The target is GldH, a gliding motility lipoprotein from Bacteroides. Its binding site is mostly a face of beta strands and the loops beside them, and the binder is an 81-residue miniprotein. Every structure and binding outcome here comes from prediction, with nothing measured.

Target sequence: MISKLRNSIIITLSTLFLFSCENGSVYHSFKHVNPKGWSKHDTLSFEIGLKETAYRYNIRAQIRNLSSYAYQDLYLCIKSNIPDSTIWQTDTIKFQLINKEGEIIGKGWGDLYELSVPYRENILVKPGKYTIKISHEMKDNYLKGINDVGIKVE

Starting binder: MEFKVKIDNFNEQEDGVYAFYFFVAYKDEDGDYHYEYAYAEAKLNDDGSIDFKPLENKELAKKFEDELKKEAKEFIKEFEQ

Backbone model:
Amino acid sequence: MISKLRNSIIITLSTLFLFSCENGSVYHSFKHVNPKGWSKHDTLSFEIGLKETAYRYNIRAQIRNLSSYAYQDLYLCIKSNIPDSTIWQTDTIKFQLINKEGEIIGKGWGDLYELSVPYRENILVKPGKYTIKISHEMKDNYLKGINDVGIKVE
Amino acid sequence: MEFKVKIDNFNEQEDGVYAFYFFVAYKDEDGDYHYEYAYAEAKLNDDGSIDFKPLENKELAKKFEDELKKEAKEFIKEFEQ
């Protein structure tokens, strides 16, 4: 029932734990890409509005891949202006989607697998509007086997 | 039928209306897997009923209407607590 993860802190108060649902994140979005070919030039844009007081967040990047994905790794280019909306940063993130034994690492249903990795941890962010842009950094002009790309702020 | 429904995105609109983007995974009668998306608005009324208005991929939304309504209702209850 309880999907997390939300830390051991809530174990003693079941009523407080009822407020910590699977949607305990303040932002959660997946965007669909064409699994027959995600263009290298297709940049996904995630607009994140934070309306509370300044708070510490964890941000995770998420992938849904098909079992047909051909590589062990996926490299993403992530550009964002979080935590300072006036400053853009560019990062490369590596997802290990398939291990050396050929086993798919993500959590599967059918032939689709979902994996989440850290992008930012424990960052202090003021209220405001922020943008995260994601594209792939594989050699392929059209990358096969990726179905969805997501961002979760919690 | 084997299926899974998730809310992949939501927006709170005015007057207690939510717009939901649903991810729907299912296995058809031939054993083939499908991964589709539906977009719908939902409102949880005071009497516990849910108004549900499919906006995109209406055939999928009709096929899984009970499941999408249940997911939306559970989400709204938890979000508004």

The site includes the target's strand from Val26 to His32, a charged patch around Arg64, Glu114 and Asp148, and a turn from Trp109 to Leu112. The binder starts with its first three strands against this surface. All substitutions are in the binder, and each mutant is made from the running best and compared with it.

What happens on changing valine 5 to isoleucine, glutamate 12 to lysine and tyrosine 37 to glutamine? The modelled interface deteriorates. Tyr37, on the third strand, hydrogen-bonds to the target's His32, Asn147 and Asp148, whereas the shorter glutamine only grazes Phe30 as the binder shifts. The other positions make no lasting contact, so the lost bonds may be responsible in this setting.

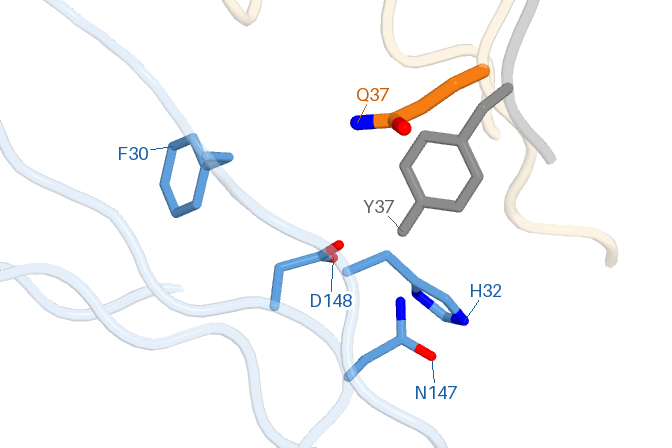
Tyrosine 37 to glutamine, with the old side chain gray, the new one orange and the target's Phe30, His32, Asn147 and Asp148 blue. These views use one predicted model apiece and draw its polar contacts as dashes; the discussion ignores those that don't recur across predictions.

How about alanine 25 to lysine with tyrosine 35 to leucine? Computed binding drops sharply, and no reliable pose emerges. Ala25, on the second strand, rests against the target's Trp109, while Tyr35 packs into the neighboring turn and hydrogen-bonds to Asp111 and the backbone. Leucine's side chain cannot form those bonds, and lysine may crowd the tryptophan.

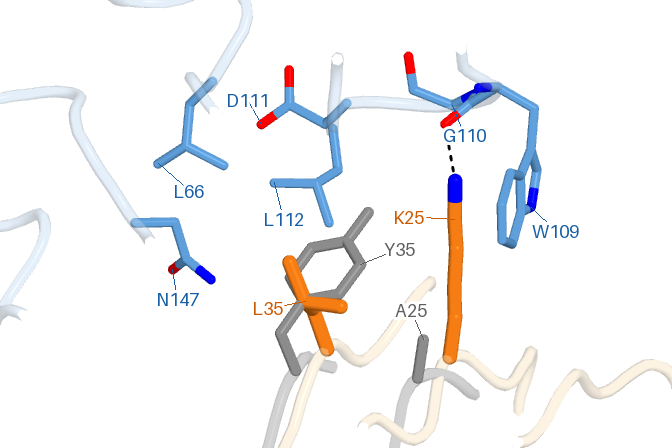
Tyrosine 35 to leucine and alanine 25 to lysine, near the target's Trp109, Asp111 and Leu112.

Next, what of glutamate 2 to leucine, tyrosine 26 to serine and tyrosine 37 to leucine? The calculation strongly disfavors them. All three new residues miss the target. The binder shifts, gaining contacts elsewhere but losing Asp8's backbone bond to the target's Phe30 and Ala25's packing on Trp109. Position 37 may need a polar group.

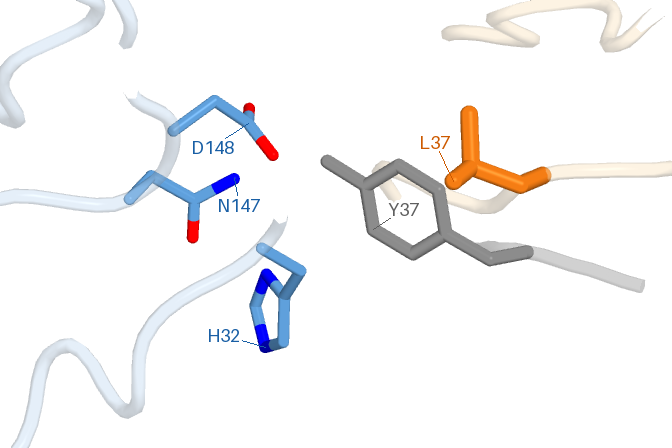
Tyrosine 37 to leucine, beside the target's His32, Asn147 and Asp148.

What follows from aspartate 8 to threonine and glutamine 81 to tyrosine? Predicted affinity decreases greatly, with no dependable placement. Asp8, on the first strand, pairs its backbone with the target's Phe30 and forms a salt bridge with Arg64. Neutral threonine cannot supply that charge, which seems more relevant than a change at the non-contacting terminus.

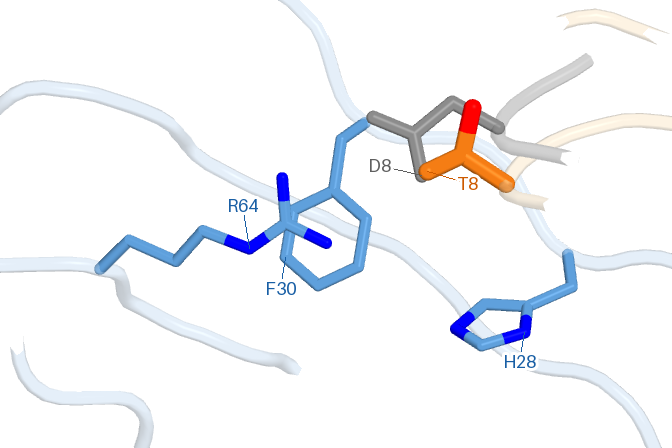
Aspartate 8 to threonine, with the target's His28, Phe30 and Arg64.

How do alanine 25 to methionine, tyrosine 35 to isoleucine and glutamate 78 to methionine fare? They are predicted to be highly deleterious, leaving the pose uncertain. Again the binder has more bulk facing the target's Trp109 and no hydroxyl for the turn. Glu78, on the helix, had packed against the target's Cys21, so it too could contribute.

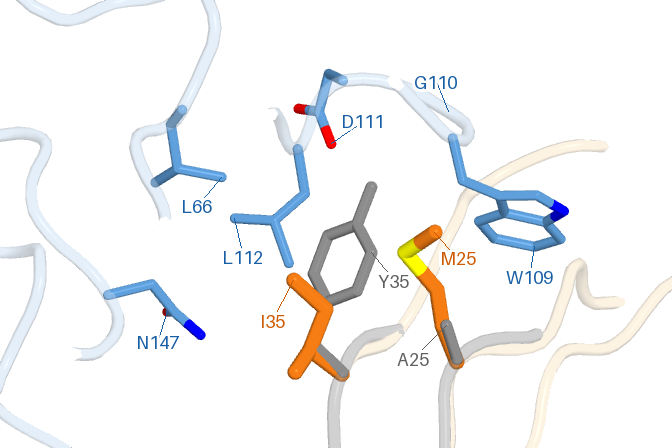
Tyrosine 35 to isoleucine and alanine 25 to methionine, overlaid on the earlier pose near the target's Trp109, Asp111 and Leu112.

And phenylalanine 3 to leucine, lysine 4 to serine and alanine 25 to glutamate? The modelled interface deteriorates badly, and no convincing pose remains. All three original residues touch the target's Trp109, Phe3 only lightly. Shortening position 4 while putting a charge at 25 plausibly spoils the nonpolar packing around that ring.

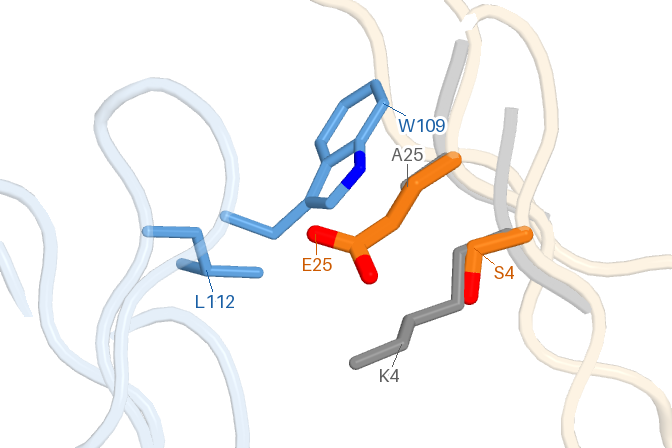
Alanine 25 to glutamate and lysine 4 to serine, overlaid on the earlier pose by the target's Trp109 and Leu112.

What about lysine 27 to arginine, tyrosine 35 to phenylalanine and glutamate 78 to aspartate? Computed binding goes down. In a different pose, Phe35 packs against target residues including Arg64, Trp109 and Leu112, but the hydrogen bonds to the turn are gone. Arg27 still only brushes Trp109, and Asp78 loses touch. The tyrosine hydroxyl may help set the binder's orientation.

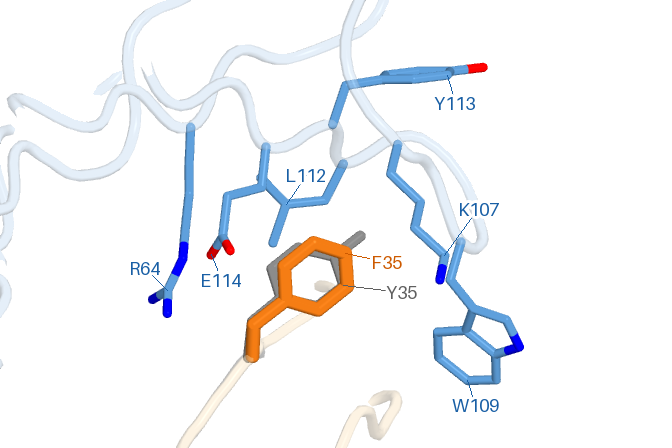
Tyrosine 35 to phenylalanine, with the old binder overlaid on the new pose by the target's Arg64, Trp109 and Leu112.

Where do asparagine 9 to tyrosine, phenylalanine 23 to leucine and alanine 25 to valine lead? Predicted affinity falls steeply. Tyr9 stays marginal, and Leu23 keeps the target's Arg64 but loses Leu112. Val25 still meets Trp109, yet the binder shifts, and Tyr35 loses that ring and its bonds to Asp111 and Leu112. Even modest bulk at 25 may displace its neighbor.

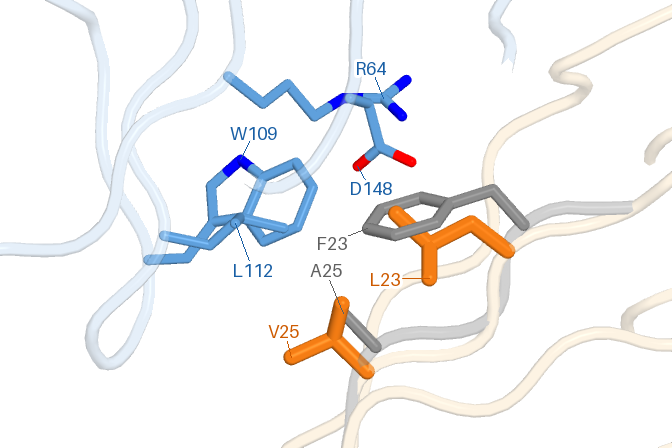
Phenylalanine 23 to leucine and alanine 25 to valine, with the target's Arg64, Trp109 and Leu112.

What comes of asparagine 9 to glutamate, phenylalanine 23 to histidine and glutamate 78 to aspartate? The modelled interface improves, and this mutant becomes the running best. Where Asn9 hardly reached the target, Glu9 hydrogen-bonds to Ser29 and forms a salt bridge with Lys31. In the shifted pose, His23 packs on the target's Arg64 without Leu112, and Asp78 has no steady partner. Glutamate's reach and charge are a plausible, unisolated cause.

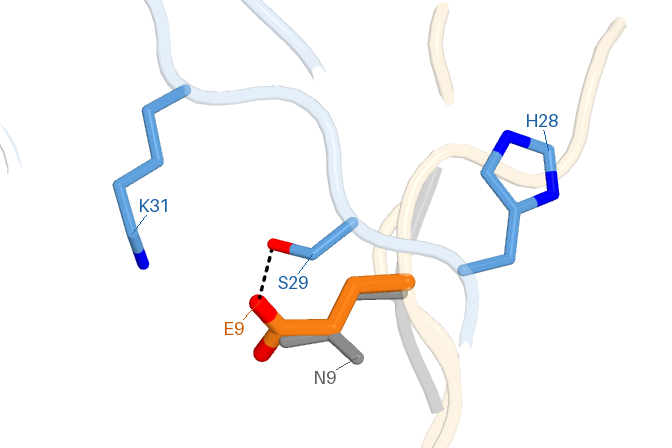
Asparagine 9 to glutamate, beside the target's His28, Ser29 and Lys31.

How does the calculation treat lysine 4 to methionine, tyrosine 21 to valine and aspartate 32 to glutamate? It favors them, and all three are carried forward. Met4 packs on the target's Trp109 as lysine did, without bringing a positive charge near the target's Lys107, which may relieve repulsion. Val21 gives up a faint contact with the target's Phe30, and position 32 stays clear.

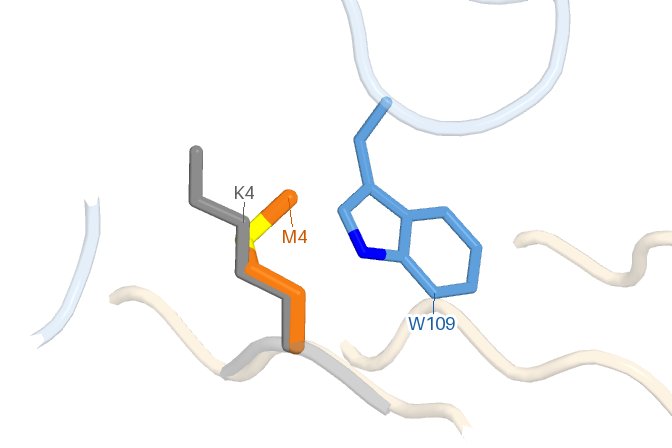
Lysine 4 to methionine, with the old binder overlaid on the new pose at the target's Trp109.

What if we change lysine 6 to serine, histidine 23 to tryptophan and phenylalanine 79 to methionine? Computed binding plunges, with no trustworthy pose. Serine cannot reproduce Lys6's salt bridge to the target's Glu114, and tryptophan may be too large beside Arg64. Phe79 had only skimmed the target's Ser25.

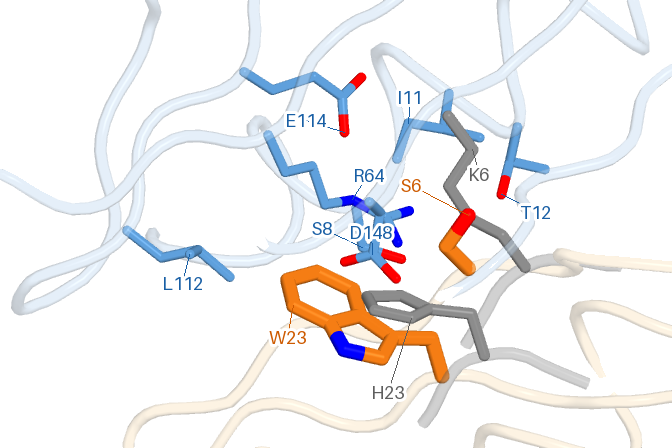
Histidine 23 to tryptophan and lysine 6 to serine, near the target's Arg64, Leu112 and Glu114.

What is the effect of phenylalanine 3 to histidine, phenylalanine 10 to alanine and aspartate 78 to leucine? The combination is predicted to be deleterious. Phe10 had packed against the target's Tyr27 and His28, but alanine scarcely reaches His28, and the binder shifts. Positions 3 and 78 were marginal already, so the missing ring is the likelier cause.

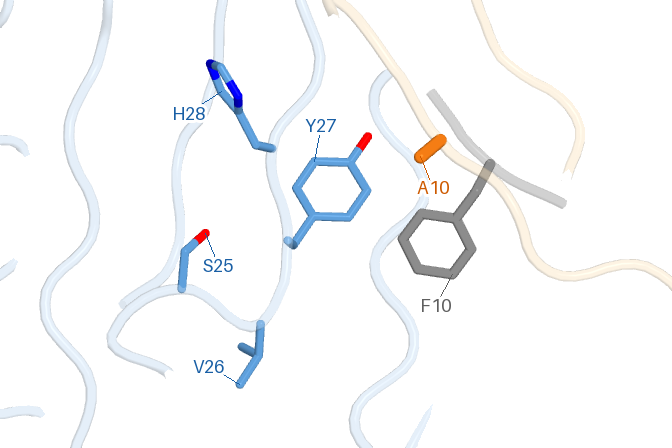
Phenylalanine 10 to alanine, next to the target's Val26, Tyr27 and His28.

Now, what of tyrosine 37 to glutamine with serine 49 to threonine? Predicted affinity increases, making this the running best. Gln37 trades tyrosine's bonds to the target's His32, Asn147 and Asp148 for one to the Phe30 backbone, and His23 gains a hydrogen bond to the target's Arg64. Thr49 makes no contact. The same glutamine appeared in a disfavored mutant earlier, so its value seems to depend on the accompanying residues.

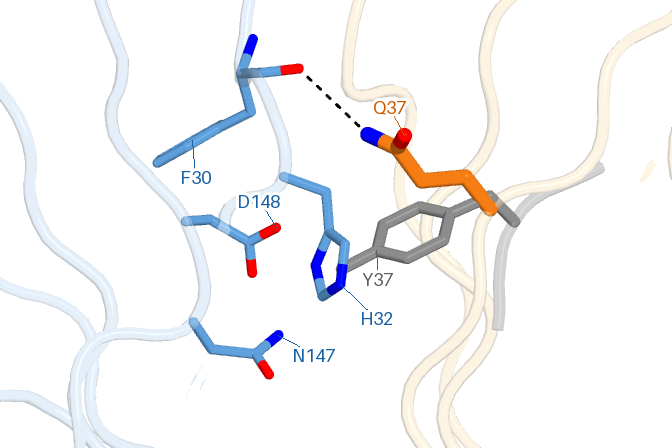
Tyrosine 37 to glutamine, among the target's Phe30, His32, Asn147 and Asp148.

How do glutamate 9 to aspartate, phenylalanine 10 to histidine and tyrosine 33 to phenylalanine compare? They are heavily disfavored by the calculation. Asp9 keeps the bond to the target's Ser29, and Phe33 still packs on Trp109 and Gly110. His10, however, leaves the target's Val26, Tyr27 and His28 as the pose shifts, suggesting that this patch prefers a large nonpolar ring.

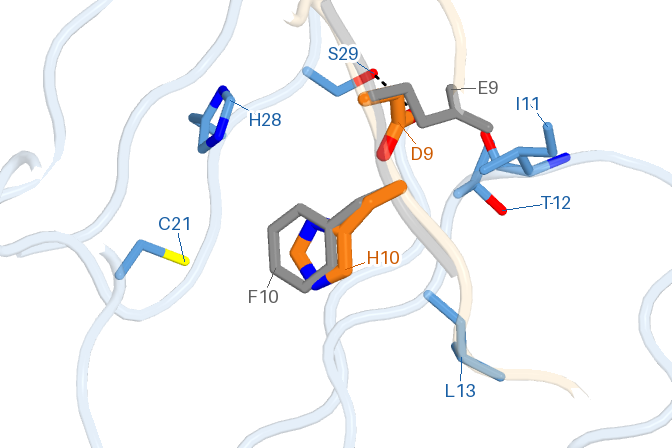
Glutamate 9 to aspartate and phenylalanine 10 to histidine, with the old binder overlaid on the new pose near the target's His28 and Ser29.

What results from methionine 4 to valine and glutamine 37 to isoleucine? The modelled interface deteriorates markedly. Val4 still packs on the target's Trp109, but Ile37 cannot bond to the Phe30 backbone through its side chain, and His23 loses its bond to the target's Arg64. As with leucine, a nonpolar residue seems ill suited to position 37.

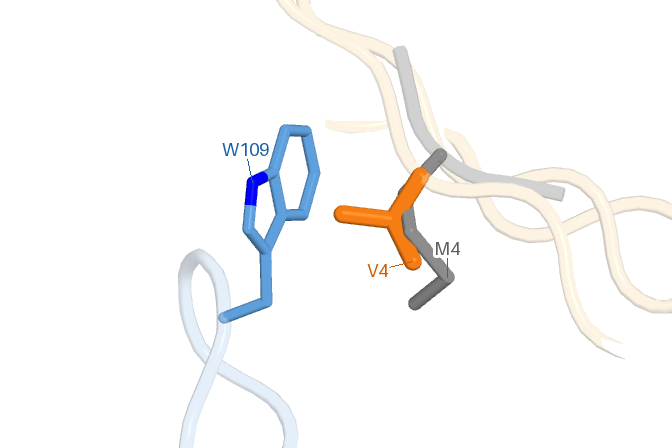
Methionine 4 to valine, against the target's Trp109.

And aspartate 8 to tryptophan, glutamate 9 to arginine and alanine 25 to histidine? Computed binding goes far down, and the placement is unreliable. The binder loses the acids facing the target's Arg64 and Ser29, adds a positive charge near Lys31 and puts bulk against Trp109. Any of these could be disruptive.

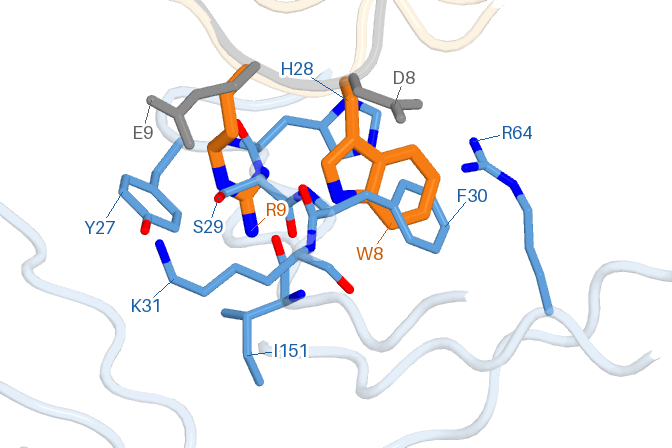
Aspartate 8 to tryptophan and glutamate 9 to arginine, overlaid on the earlier pose by the target's Phe30, Lys31 and Arg64.

What happens with methionine 4 to arginine, aspartate 8 to asparagine and glutamine 81 to alanine? Predicted affinity decreases. Asn8 retains the pairing with the target's Phe30, but a hydrogen bond replaces the salt bridge to Arg64. Arg4 still packs on Trp109, and Ala81 touches nothing. Despite gains elsewhere, His23 and Gln37 lose their hydrogen bonds. Aspartate's charge probably helps, even with the target's Asp148 nearby.

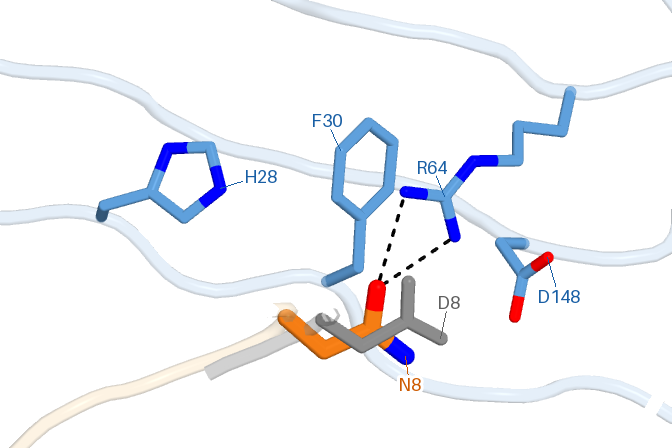
Aspartate 8 to asparagine, with the target's Phe30, Arg64 and Asp148.

What about aspartate 8 to threonine, tyrosine 35 to glutamate and phenylalanine 79 to tyrosine? The set is predicted to be severely deleterious, and yields no credible pose. Position 79 is peripheral, but Thr8 forfeits the salt bridge to the target's Arg64. Glu35 replaces a ring with an acid that the target's Asp111 may repel.

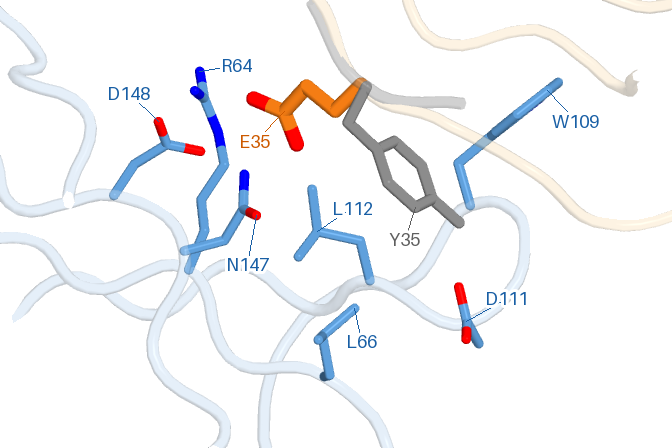
Tyrosine 35 to glutamate, overlaid on the earlier pose near the target's Trp109, Asp111 and Leu112.

How do aspartate 8 to threonine, phenylalanine 10 to leucine and glutamine 37 to histidine turn out? Computed binding falls a long way, again without a dependable pose. All three original residues engage the target's strand between Val26 and Phe30. Their effects cannot be separated, though every mutant carrying Thr8 has lacked a reliable pose.

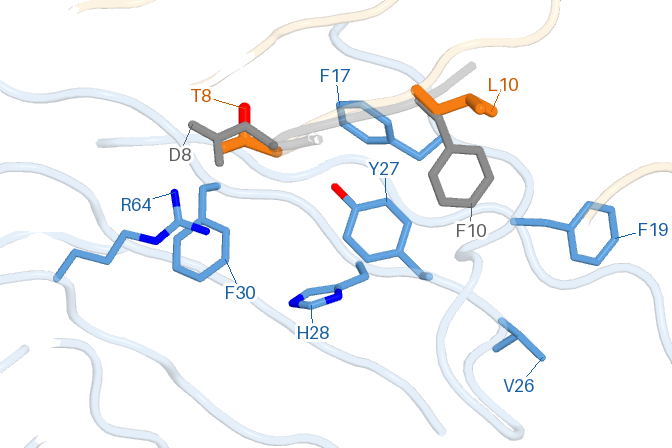
Aspartate 8 to threonine and phenylalanine 10 to leucine, by the target's Tyr27, His28, Phe30 and Arg64.

The best design overall is the mutant that paired Gln37 with Thr49, inheriting Met4, Glu9, Val21, His23, Glu32 and Asp78. Its predicted binding is far better than the starting design's, and its interface is modelled with confidence.

Final binder: MEFMVKIDEFNEQEDGVYAFVFHVAYKDEDGEYHYEQAYAEAKLNDDGTIDFKPLENKELAKKFEDELKKEAKEFIKDFEQ

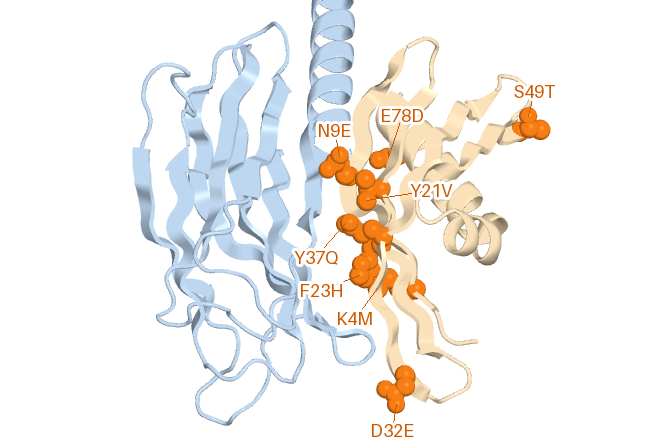
The final complex, with the target pale blue, the binder pale orange and the side chains that differ from the start as orange spheres.

Along the target's strand, the predictions favor a binder with aspartate at 8, pairing with Phe30 and bridging to Arg64, glutamate at 9 for Ser29, and phenylalanine at 10 against Val26 to His28. They also favor lysine at 6 for the target's Glu114, histidine at 23 for Arg64, and a hydrogen-bonding residue at 37, here glutamine reaching the Phe30 backbone.

Around the target's Trp109, they favor uncharged methionine at 4, small alanine at 25 and an aromatic ring at 33. Tyrosine at 35 supplies both packing and hydrogen bonds to the turn. Since substitutions always came in groups, these preferences are inferences, but the predictions argue against enlarging position 25, neutralizing 8, replacing Phe10 or Tyr35, and putting a nonpolar side chain at 37.